# Mutating an antibody Fv against a Thiotrichaceae coiled-coil protein

The starting design is an antibody Fv sitting on a mostly helical patch of a coiled coil domain-containing protein from Thiotrichaceae.

Target sequence: MDTKHAYIKKMKAQLDELEANIGRYQAKADQASADAEIEYKAKVEELKEQRTEAKEWLDKVADASDDAWDSLKDGFTDAYDRMKKVFS

Starting Fv: VH: QVQLQESGGDLVKPGGSLRLSCAASGFTFSDYFMNWVRQAPGKGLEWLSSISRAGKGINYADSVKGRFTISRDNAKNSLYLQMNSLRAEDTAVYYCARDIDPYIPGDGFDYWGQGTLVTVSS VL: QSALTQPPSASGSPGQSVTISCTGTSSDFRNDYGVSWYQQHPGKAPKLMIYEVSKRPSGVPDRFSGSKSGNTASLTVSGLQAEDEADYFCSSDGYNDTLVFGGGTKLTVL

Predicted starting complex, target first:
């Protein structure tokens, strides 16, 4: 039975993984030829969109009371599951 | 440079009240969870309360629940602890502490104040 | 009982390694990275040495390391120096979204 803190930790772990991947692909873009650079930059932008959503959810639930968490939990969990599939 | 400074510690009688303040500087105060931790003389650390960035998520240790109230004023970069119904066992040095992670409460306290002494005695 | 269990004391000679244990219940350690360690010199505020089991904040020397196995977290201090003599406290993001500390270990450098 997971607590609010446990759900936050799961999403934060995905945010950390997103940040690491953004950094990795940014470094590849900086070193790439012109054609490969376009592909790496597109991947970076995709990952940044996921990062924005993860941060928005973390901001929303980090300040939520316990009662507010009950109404946010399903949306948070759905977002987490979708983001997890991006890495698989 | 990050600084936290507690104030308001005093000698009070049992049943009395006291309000502690913690002034923060050197960081964006509103981005961080904040905590109160106390240490009785010669004893270990006891976590008391946490407050989320905007102040809506609040937790208390059972030992102080119903007697102590944590609050913050982000416009003043200040954290507060209102202590009511004080008891002899509340005698301690009280610290404010910043959580290291802006999203994970209780992840670790990377900056602490120097503490303020509260003594509860007849 | 919500407190984490630490030995009350530990000792070592300069240059040696010492490991301090921190034992809790499965509820105290149910996530993989909720353990932190603090150093406290007499009359001073605690200083964060380790967070998330094994991470060091900036400015903490790499001779401080942390690990966890089952319900026991460990702080290892290698290359002991005189300034390492202090009290050490572990902490866990425990059951019911509360934080708990261990009782503390006094490390003596002989």
């Amino acid at each position: 039975m997971d607590t609010k803190h446990a759900y936050i930790k799961k999403m934060k772990a995905q945010l950390d993984e997103l940040e690491a991947n953004i950094g990795r692909y940014q470094a590849k873009a900086d070193q790439a030829s012109a054609d490969a650079e376009i592909e790496y930059k597109a991947k970076v932008e995709e990952l940044k969109e996921q990062r924005t959503e993860a941060k928005e959810w973390l901001d929303k639930v980090a300040d939520a009371s316990d009662d507010a968490w009950d109404s946010l939990k399903d949306g948070f969990t759905d977002a987490y599951d979708r983001m997890k599939k991006v890495f698989s | 440079q990050v600084q936290l400074q507690e104030s308001g510690g005093d000698l009070v009688k049992p049943g009395g009240s006291l309000r502690l303040s913690c002034a923060a500087s050197g960081f964006t105060f509103s981005d961080y969870f904040m905590n109160w931790v106390r240490q009785a003389p010669g004893k270990g650390l006891e976590w008391l309360s946490s407050i989320s960035r905007a102040g809506k998520g609040i937790n208390y240790a059972d030992s102080v629940k119903g007697r102590f109230t944590i609050s913050r004023d982000n416009a003043k970069n200040s954290l507060y602890l209102q202590m009511n119904s004080l008891r002899a066992e509340d005698t301690a040095v009280y610290y404010c502490a910043r959580d290291i992670d802006p999203y994970i409460p209780g992840d670790g306290f990377d900056y602490w104040g120097q503490g303020t002494l509260v003594t509860v005695s007849s | 009982q919500s407190a984490l269990t630490q030995p009350p004391s530990a000792s070592g000679s300069p240059g040696q390694s010492v490991t301090i244990s921190c034992t809790g219940t499965s509820s105290d350690f149910r996530n993989d990275y909720g353990v932190s360690w603090y150093q406290q010199h007499p009359g001073k505020a605690p200083k964060l040495m380790i967070y998330e089991v094994s991470k060091r904040p900036s400015g903490v020397p790499d001779r401080f390391s942390g690990s966890k196995s089952g319900n026991t977290a460990s702080l290892t201090v290698s290359g002991l120096q005189a300034e390492d003599e202090a009290d050490y406290f572990c902490s866990s993001d425990g059951y019911n979204d509360t934080l708990v500390f261990g009782g503390g270990t006094k490390l003596t450098v002989l």

Numbering is sequential along each chain. Antibody residues carry VH or VL, and residues without a chain label belong to the target. All structures and outcomes here are computed predictions, not measurements.

CDR-H2 gathers around the target's Asp63, with VH Arg53 also reaching Asp59. In CDR-H3, VH Tyr103 lies against Lys12, Leu58 and Asp59, while VH Asp101 pairs with Lys12. On the light chain, VL Asp93 pairs with Lys9, and VL Asp97 hydrogen-bonds to Thr3 and His5. Each variant is built on and compared with the best design so far, called the reference.

## 1. VH Tyr103Trp/VL Tyr33Phe

The predicted effect of this pair on binding is favorable. VH Trp103 keeps the packing on Lys12 and Leu58, extends it to Leu15, Lys55 and Ala62, and hydrogen-bonds to Asp59. The larger indole plausibly suits this surface of leucines and lysine stems. VL Phe33 rests on Lys9 as the tyrosine did. Their contributions cannot be separated here, and both enter the reference.

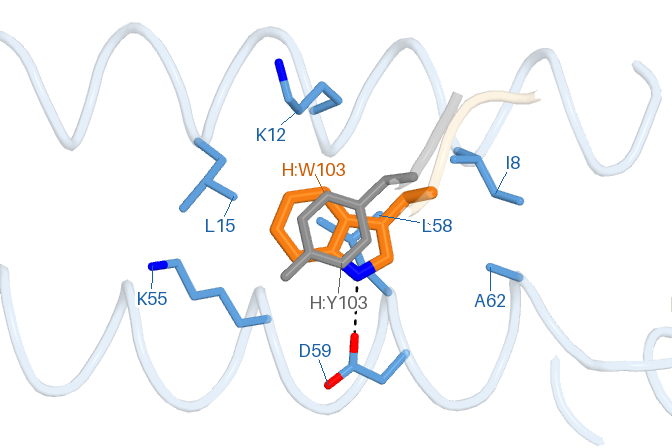
VH Tyr103Trp, with the old side chain gray, the new one orange, and target residues including Lys12, Leu15, Leu58 and Asp59 blue. Only one of the repeated predictions is pictured each time, with dashes for its possible hydrogen bonds; a bond that most other predictions lack is treated as absent in the text.

## 2. VL Asp93Ser

With VL Asp93Ser, the Fv is expected to bind less avidly. The salt bridge to Lys9 disappears, and the short serine finds no lasting partner in exchange, which probably explains the decline. Other residues gain contact with His5, but VL Asp97 loses its hydrogen bond to Thr3. The reference stands.

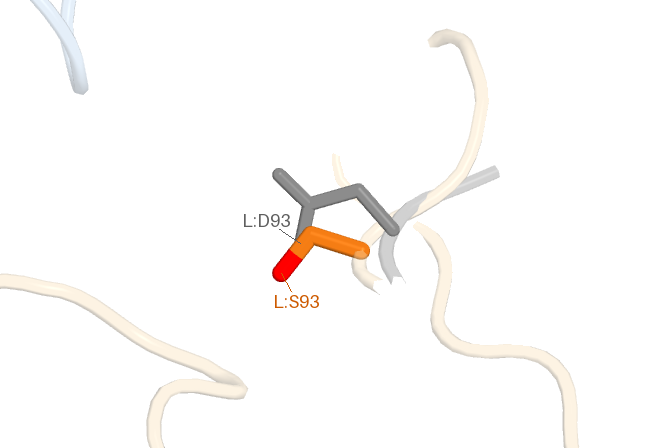
VL Asp93Ser, with the old binder laid onto the new pose.

## 3. VH Ile104Arg/VL Asp97Glu

Upon these mutations, the complex is predicted to form far less readily. VH Ile104 lies against Lys9 and Lys12, whereas arginine shifts to His5 and Ile8 and brings a positive charge near Lys12. VL Glu97 still touches His5 but gives up the hydrogen bonds to it and Thr3. Repulsion and lost polar contacts may both contribute, and neither mutation is kept.

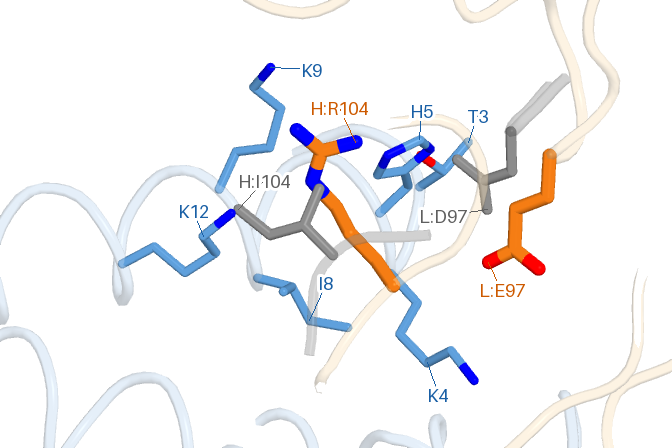
VH Ile104Arg/VL Asp97Glu with target Thr3, His5, Ile8, Lys9 and Lys12.

## 4. VH Ala54Lys/VL Asp28Val/VL Asn96Glu

The computed call on this combination is favorable. VH Lys54 retains the backbone hydrogen bond to Asp63 and adds packing there, and a positive side chain may suit this acidic patch. Neither VL Val28 nor VL Glu96 holds the target steadily, and a salt bridge from VL Glu52 to Lys12 is lost. No single mutation can take the credit, and all three join the reference.

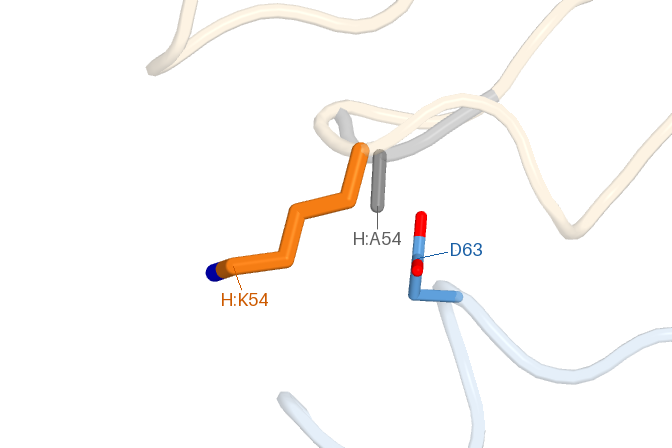
VH Ala54Lys beside target Asp63.

## 5. VH Arg53His/VH Lys56Ile/VH Asn59Ser

With these mutations, the Fv is expected to bind far less avidly. VH His53 trades the arginine's salt bridge to Asp59 for a backbone hydrogen bond to Asp63. VH Ile56 extends packing from Asp63 to Ala64 and Ser65, while VH Ser59 loses a marginal contact with His5. Removing positive charge opposite the aspartates is a likely cost, and the set is dropped.

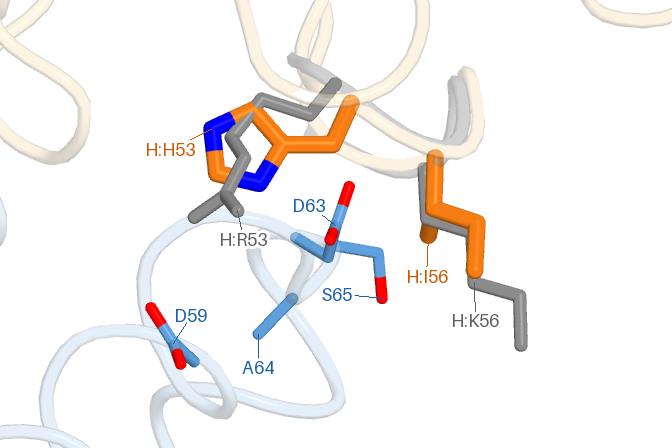
VH Lys56Ile/VH Arg53His with target Asp59, Asp63, Ala64 and Ser65.

## 6. VL Asp93His

Upon VL Asp93His, the modelled complex forms more readily. Histidine gives up the Lys9 salt bridge, as serine did, but it packs against His5 and hydrogen-bonds to it. VH Ile104 and VL Phe33 also close on His5, and VH Asp107 pairs with Lys12. A polar ring facing His5 appears to more than repay the lost ion pair. This becomes the reference.

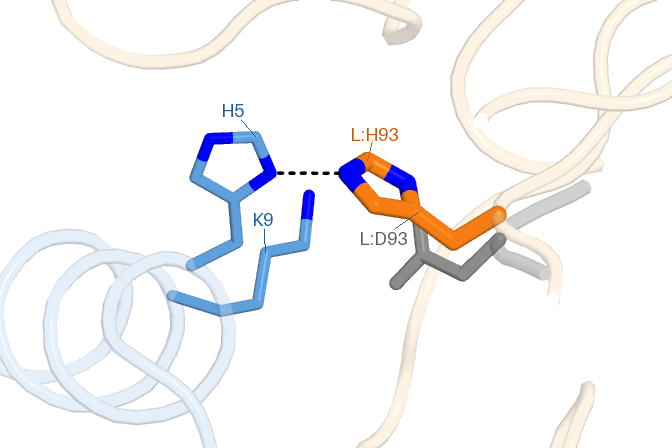
VL Asp93His with target His5 and Lys9.

## 7. VH Pro105His

For VH Pro105His, the predicted effect on binding is strongly unfavorable. Histidine keeps the proline's packing on His5 and even adds a hydrogen bond, but VL His93 stops packing there and VL Asn31 leaves Ala6. The compact proline may hold CDR-H3 in a shape that lets these neighbors fit, and it stays.

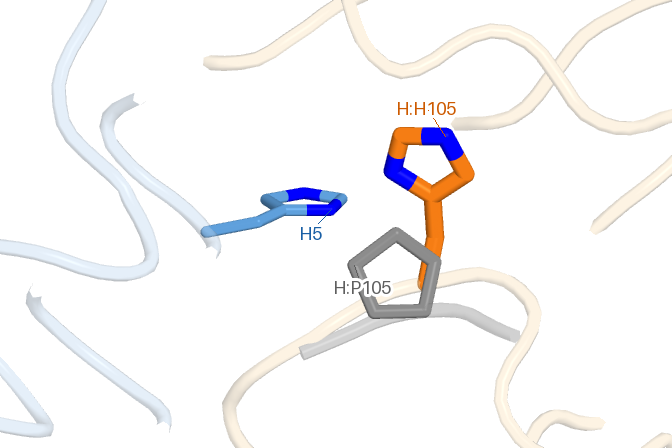
VH Pro105His beside target His5.

## 8. VL Asp97Ser

With VL Asp97Ser, the Fv is predicted to bind less avidly. Aspartate packs on Thr3 and His5 and hydrogen-bonds to Thr3 and the His5 backbone. Serine only grazes this stretch, and VL His93 loses its hydrogen bond too. A carboxylate of the aspartate's length seems to fit here, so the reference is unchanged.

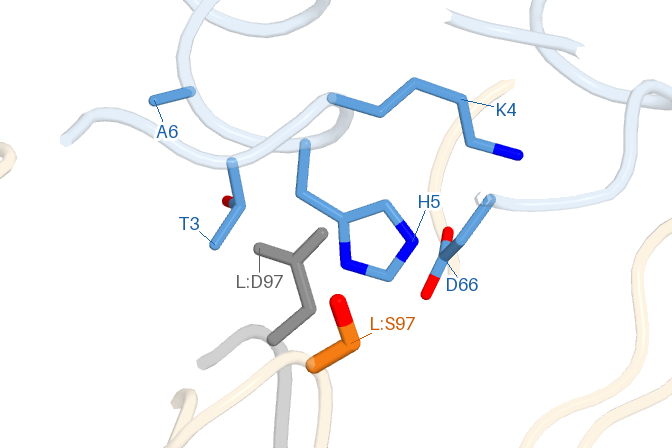
VL Asp97Ser with target Thr3 through Ala6 and Asp66.

## 9. VH Asp107Thr

Upon VH Asp107Thr, the complex is predicted to form about as readily. Threonine loses the salt bridges to Lys9 and Lys12, while VH Ile104 regains packing on Lys9. Ion pairs often barely repay the cost of shedding water, which may be the case here. The reference keeps its aspartate.

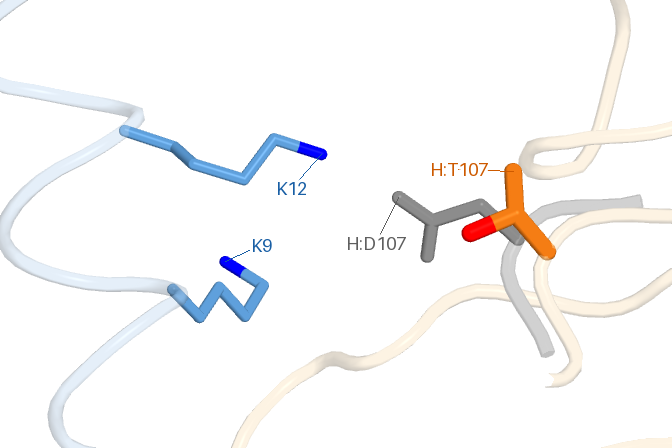
VH Asp107Thr with target Lys9 and Lys12.

## 10. VH Ser52Asp/VH Asp107Glu

The computed verdict on this pair is unfavorable. VH Asp52 loses the serine's hydrogen bond to Asp63, and the backbones of VH Lys54 and VH Gly55 release that residue as well. VH Glu107 merely brushes Lys9. Since losing the VH Asp107 salt bridges is tolerated in variant 9, an acid placed near Asp63 is the likelier problem. Neither is kept.

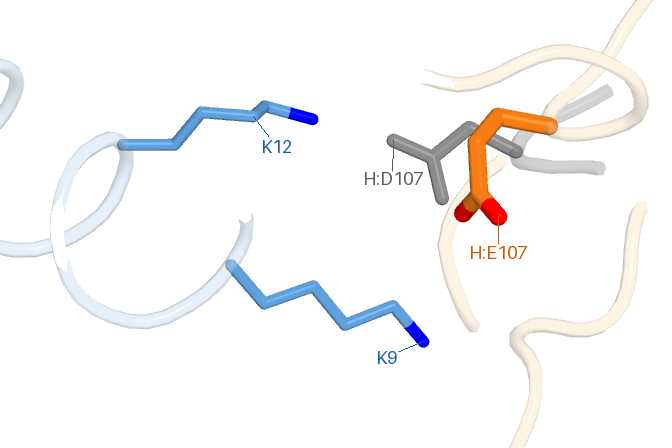
VH Asp107Glu with target Lys9 and Lys12.

## 11. VH Phe33Tyr/VL Asp32Ser

With this pair, the Fv is expected to bind much less avidly. VH Tyr33 replaces nonpolar packing on Ala62 with a hydrogen bond to its backbone. VL Ser32 turns a faint Lys9 contact into a backbone hydrogen bond, but VL Asn31 and VL Phe33 both leave Ala6. The new bonds apparently do not make up for the lost packing, and the reference stands.

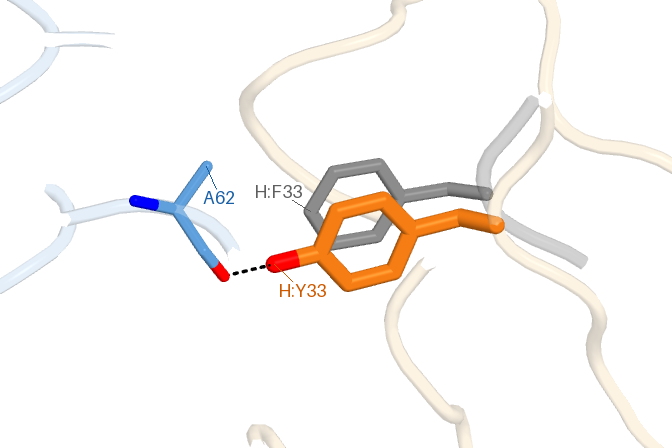
VH Phe33Tyr beside target Ala62.

## 12. VH Lys56His/VH Pro105Glu/VL Asp97Lys

Upon these changes, the modelled complex forms far less readily. VH His56 stays on Asp63, and VH Glu105 stays on His5 and hydrogen-bonds to it. VL Lys97 abandons Thr3 and His5 for a salt bridge with Asp66. The set removes a proline and an aspartate that are each costly to replace alone, so both losses may matter. It is dropped.

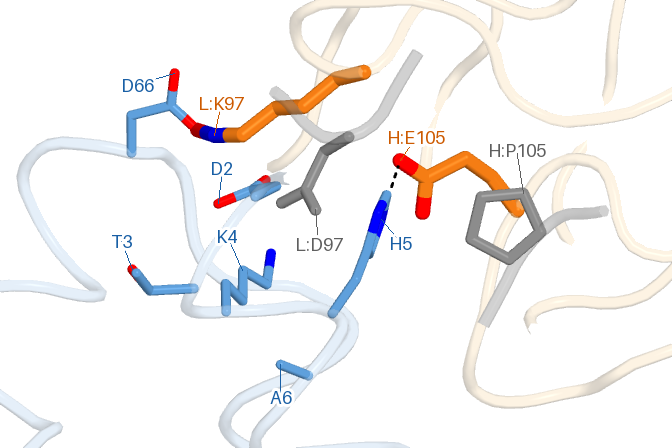
VL Asp97Lys/VH Pro105Glu with target Asp2 through Ala6 and Asp66.

## 13. VH Ser52Ala/VH Trp103Asp/VH Pro105Ser

The predicted effect of this set is strongly unfavorable. VH Asp103 pairs with Lys12 but surrenders the indole's broad packing and its hydrogen bond to Asp59. VH Ala52 touches Asp63 without a hydroxyl to offer, and VH Ser105 scarcely reaches His5. Losing the aromatic surface is probably expensive, although its share is not isolated. None carries forward.

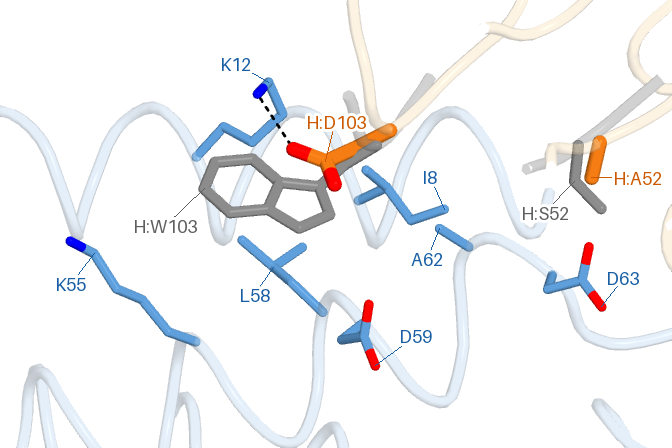
VH Trp103Asp/VH Ser52Ala with target residues including Lys12, Leu58, Asp59 and Asp63.

## 14. VL Phe33Tyr

With this return to the starting residue, the Fv is predicted to bind less avidly. Phenylalanine now lies against His5 and Ala6, whereas tyrosine only skims Thr3 and Lys9, and VL His93 lets go of His5. The added hydroxyl seems to disturb this cluster. Phenylalanine is therefore preferred in its own right, at least in this background, and it stays.

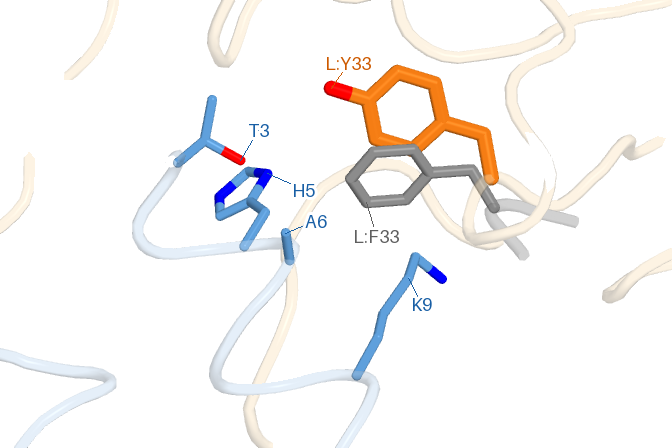
VL Phe33Tyr with target Thr3, His5, Ala6 and Lys9.

## 15. VH Gly55Ala/VL Asn31Ser

Upon these mutations, the complex is expected to form less readily. VH Ala55 loses the backbone hydrogen bond to Asp63, as does VH Gly57, perhaps because the turn needs the backbone freedom of glycine. The shorter VL Ser31 no longer reaches Ala6, and VL His93 detaches from His5. Either site could be responsible, and both stay as they were.

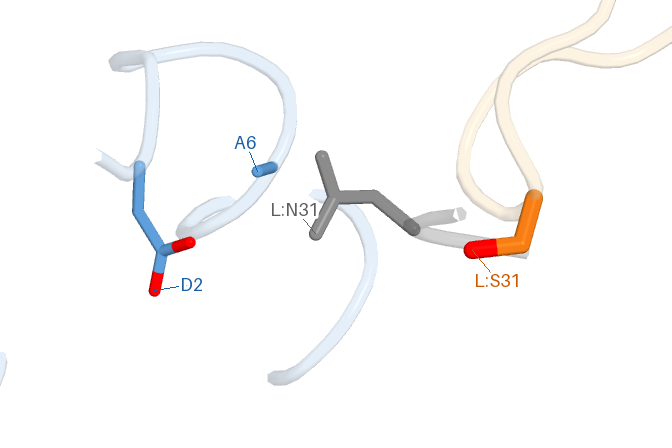
VL Asn31Ser with target Asp2 and Ala6.

## 16. VH Gly55Tyr/VL Phe33Glu

The computed call on this pair is unfavorable. VH Tyr55 loses the glycine's bond to Asp63. VL Glu33 exchanges packing on His5 and Ala6 for a salt bridge to Lys9, and VL His93 again releases His5. Pairing with Lys9 seems too little compensation, so the reference holds.

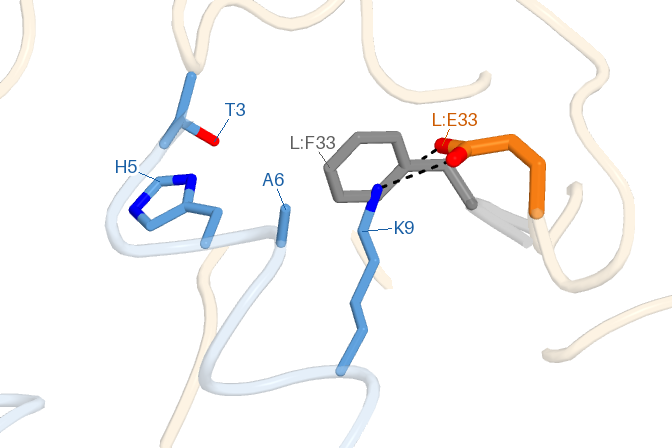
VL Phe33Glu with target Thr3, His5, Ala6 and Lys9.

## 17. VH Ser52Arg/VL Asn31Asp/VL Glu52Phe

With this combination, the Fv is predicted to bind far less avidly. VH Arg52 leaves Asp63 for Asp66 and the Ala64 backbone, ending up near the like-charged Lys4. VH Lys54, VH Gly55 and VH Lys56 all lose contacts with Asp63, suggesting that arginine is too large for this loop. VL Asp31 loses Ala6, while VL Phe52 gains packing on Lys9. The set is dropped.

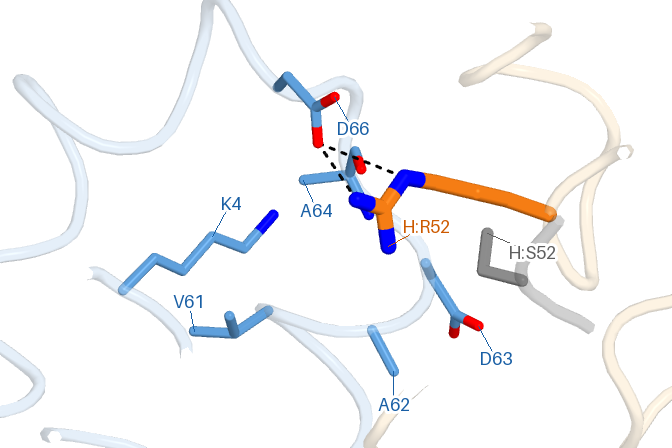
VH Ser52Arg with target residues including Lys4, Asp63, Ala64 and Asp66.

## 18. VH Pro105Arg/VL Phe33Asn

Upon this double mutation, the modelled complex forms much less readily. Both original rings pack against His5, and their polar replacements make only glancing contact. VH Ile104 also leaves His5, and VL His93 loses its hydrogen bond, as though the enclosure around that residue has opened. The reference is retained.

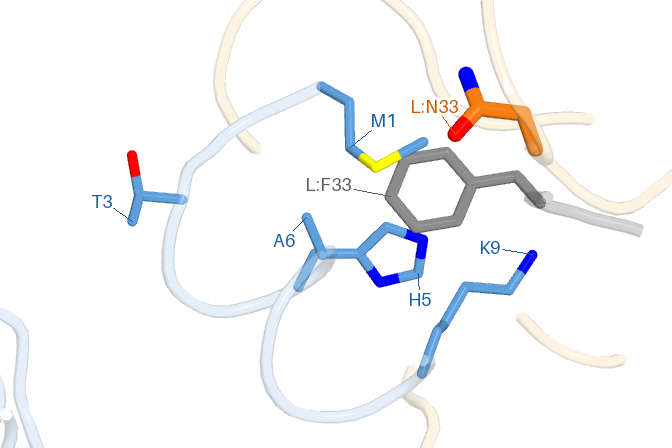
VL Phe33Asn with target Met1, Thr3, His5, Ala6 and Lys9.

## The resulting design and what the target wants

The best design is variant 6, which carries VH Ala54Lys/VH Tyr103Trp and VL Asp28Val/VL Tyr33Phe/VL Asp93His/VL Asn96Glu. It is predicted to bind far better than the starting Fv, and its interface is modelled with confidence.

Final Fv: VH: QVQLQESGGDLVKPGGSLRLSCAASGFTFSDYFMNWVRQAPGKGLEWLSSISRKGKGINYADSVKGRFTISRDNAKNSLYLQMNSLRAEDTAVYYCARDIDPWIPGDGFDYWGQGTLVTVSS VL: QSALTQPPSASGSPGQSVTISCTGTSSVFRNDFGVSWYQQHPGKAPKLMIYEVSKRPSGVPDRFSGSKSGNTASLTVSGLQAEDEADYFCSSHGYEDTLVFGGGTKLTVL

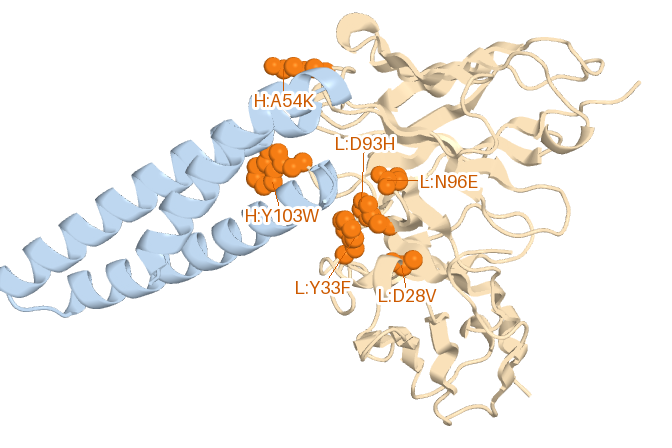
The whole final complex, with the target pale blue, the binder pale orange, and side chains that differ from the start as orange spheres.

The predictions favor a hold on three regions. The first is the helical surface around Lys12, Leu15, Leu58 and Ala62, covered by a large aromatic at VH Trp103 with VH Phe33 alongside, although neither position is varied alone. The second is Asp63, cradled by the small hydroxyl side chain of VH Ser52 and the backbone around VH Gly55, with basic residues nearby and VH Arg53 paired to Asp59. The third, best supported by single mutations, is the stretch from Thr3 to Ala6. It favors compact VH Pro105, nonpolar VL Phe33, the hydrogen-bonding ring of VL His93 and the short carboxylate of VL Asp97.

The same predictions argue against charge or bulk in place of VH Ser52, a positive side chain close to Lys12, and polar replacements for VH Pro105 or VL Phe33. Salt bridges to Lys9 appear dispensable, and a new hydrogen bond or ion pair tends not to pay when it loosens the fit around His5 or Asp63.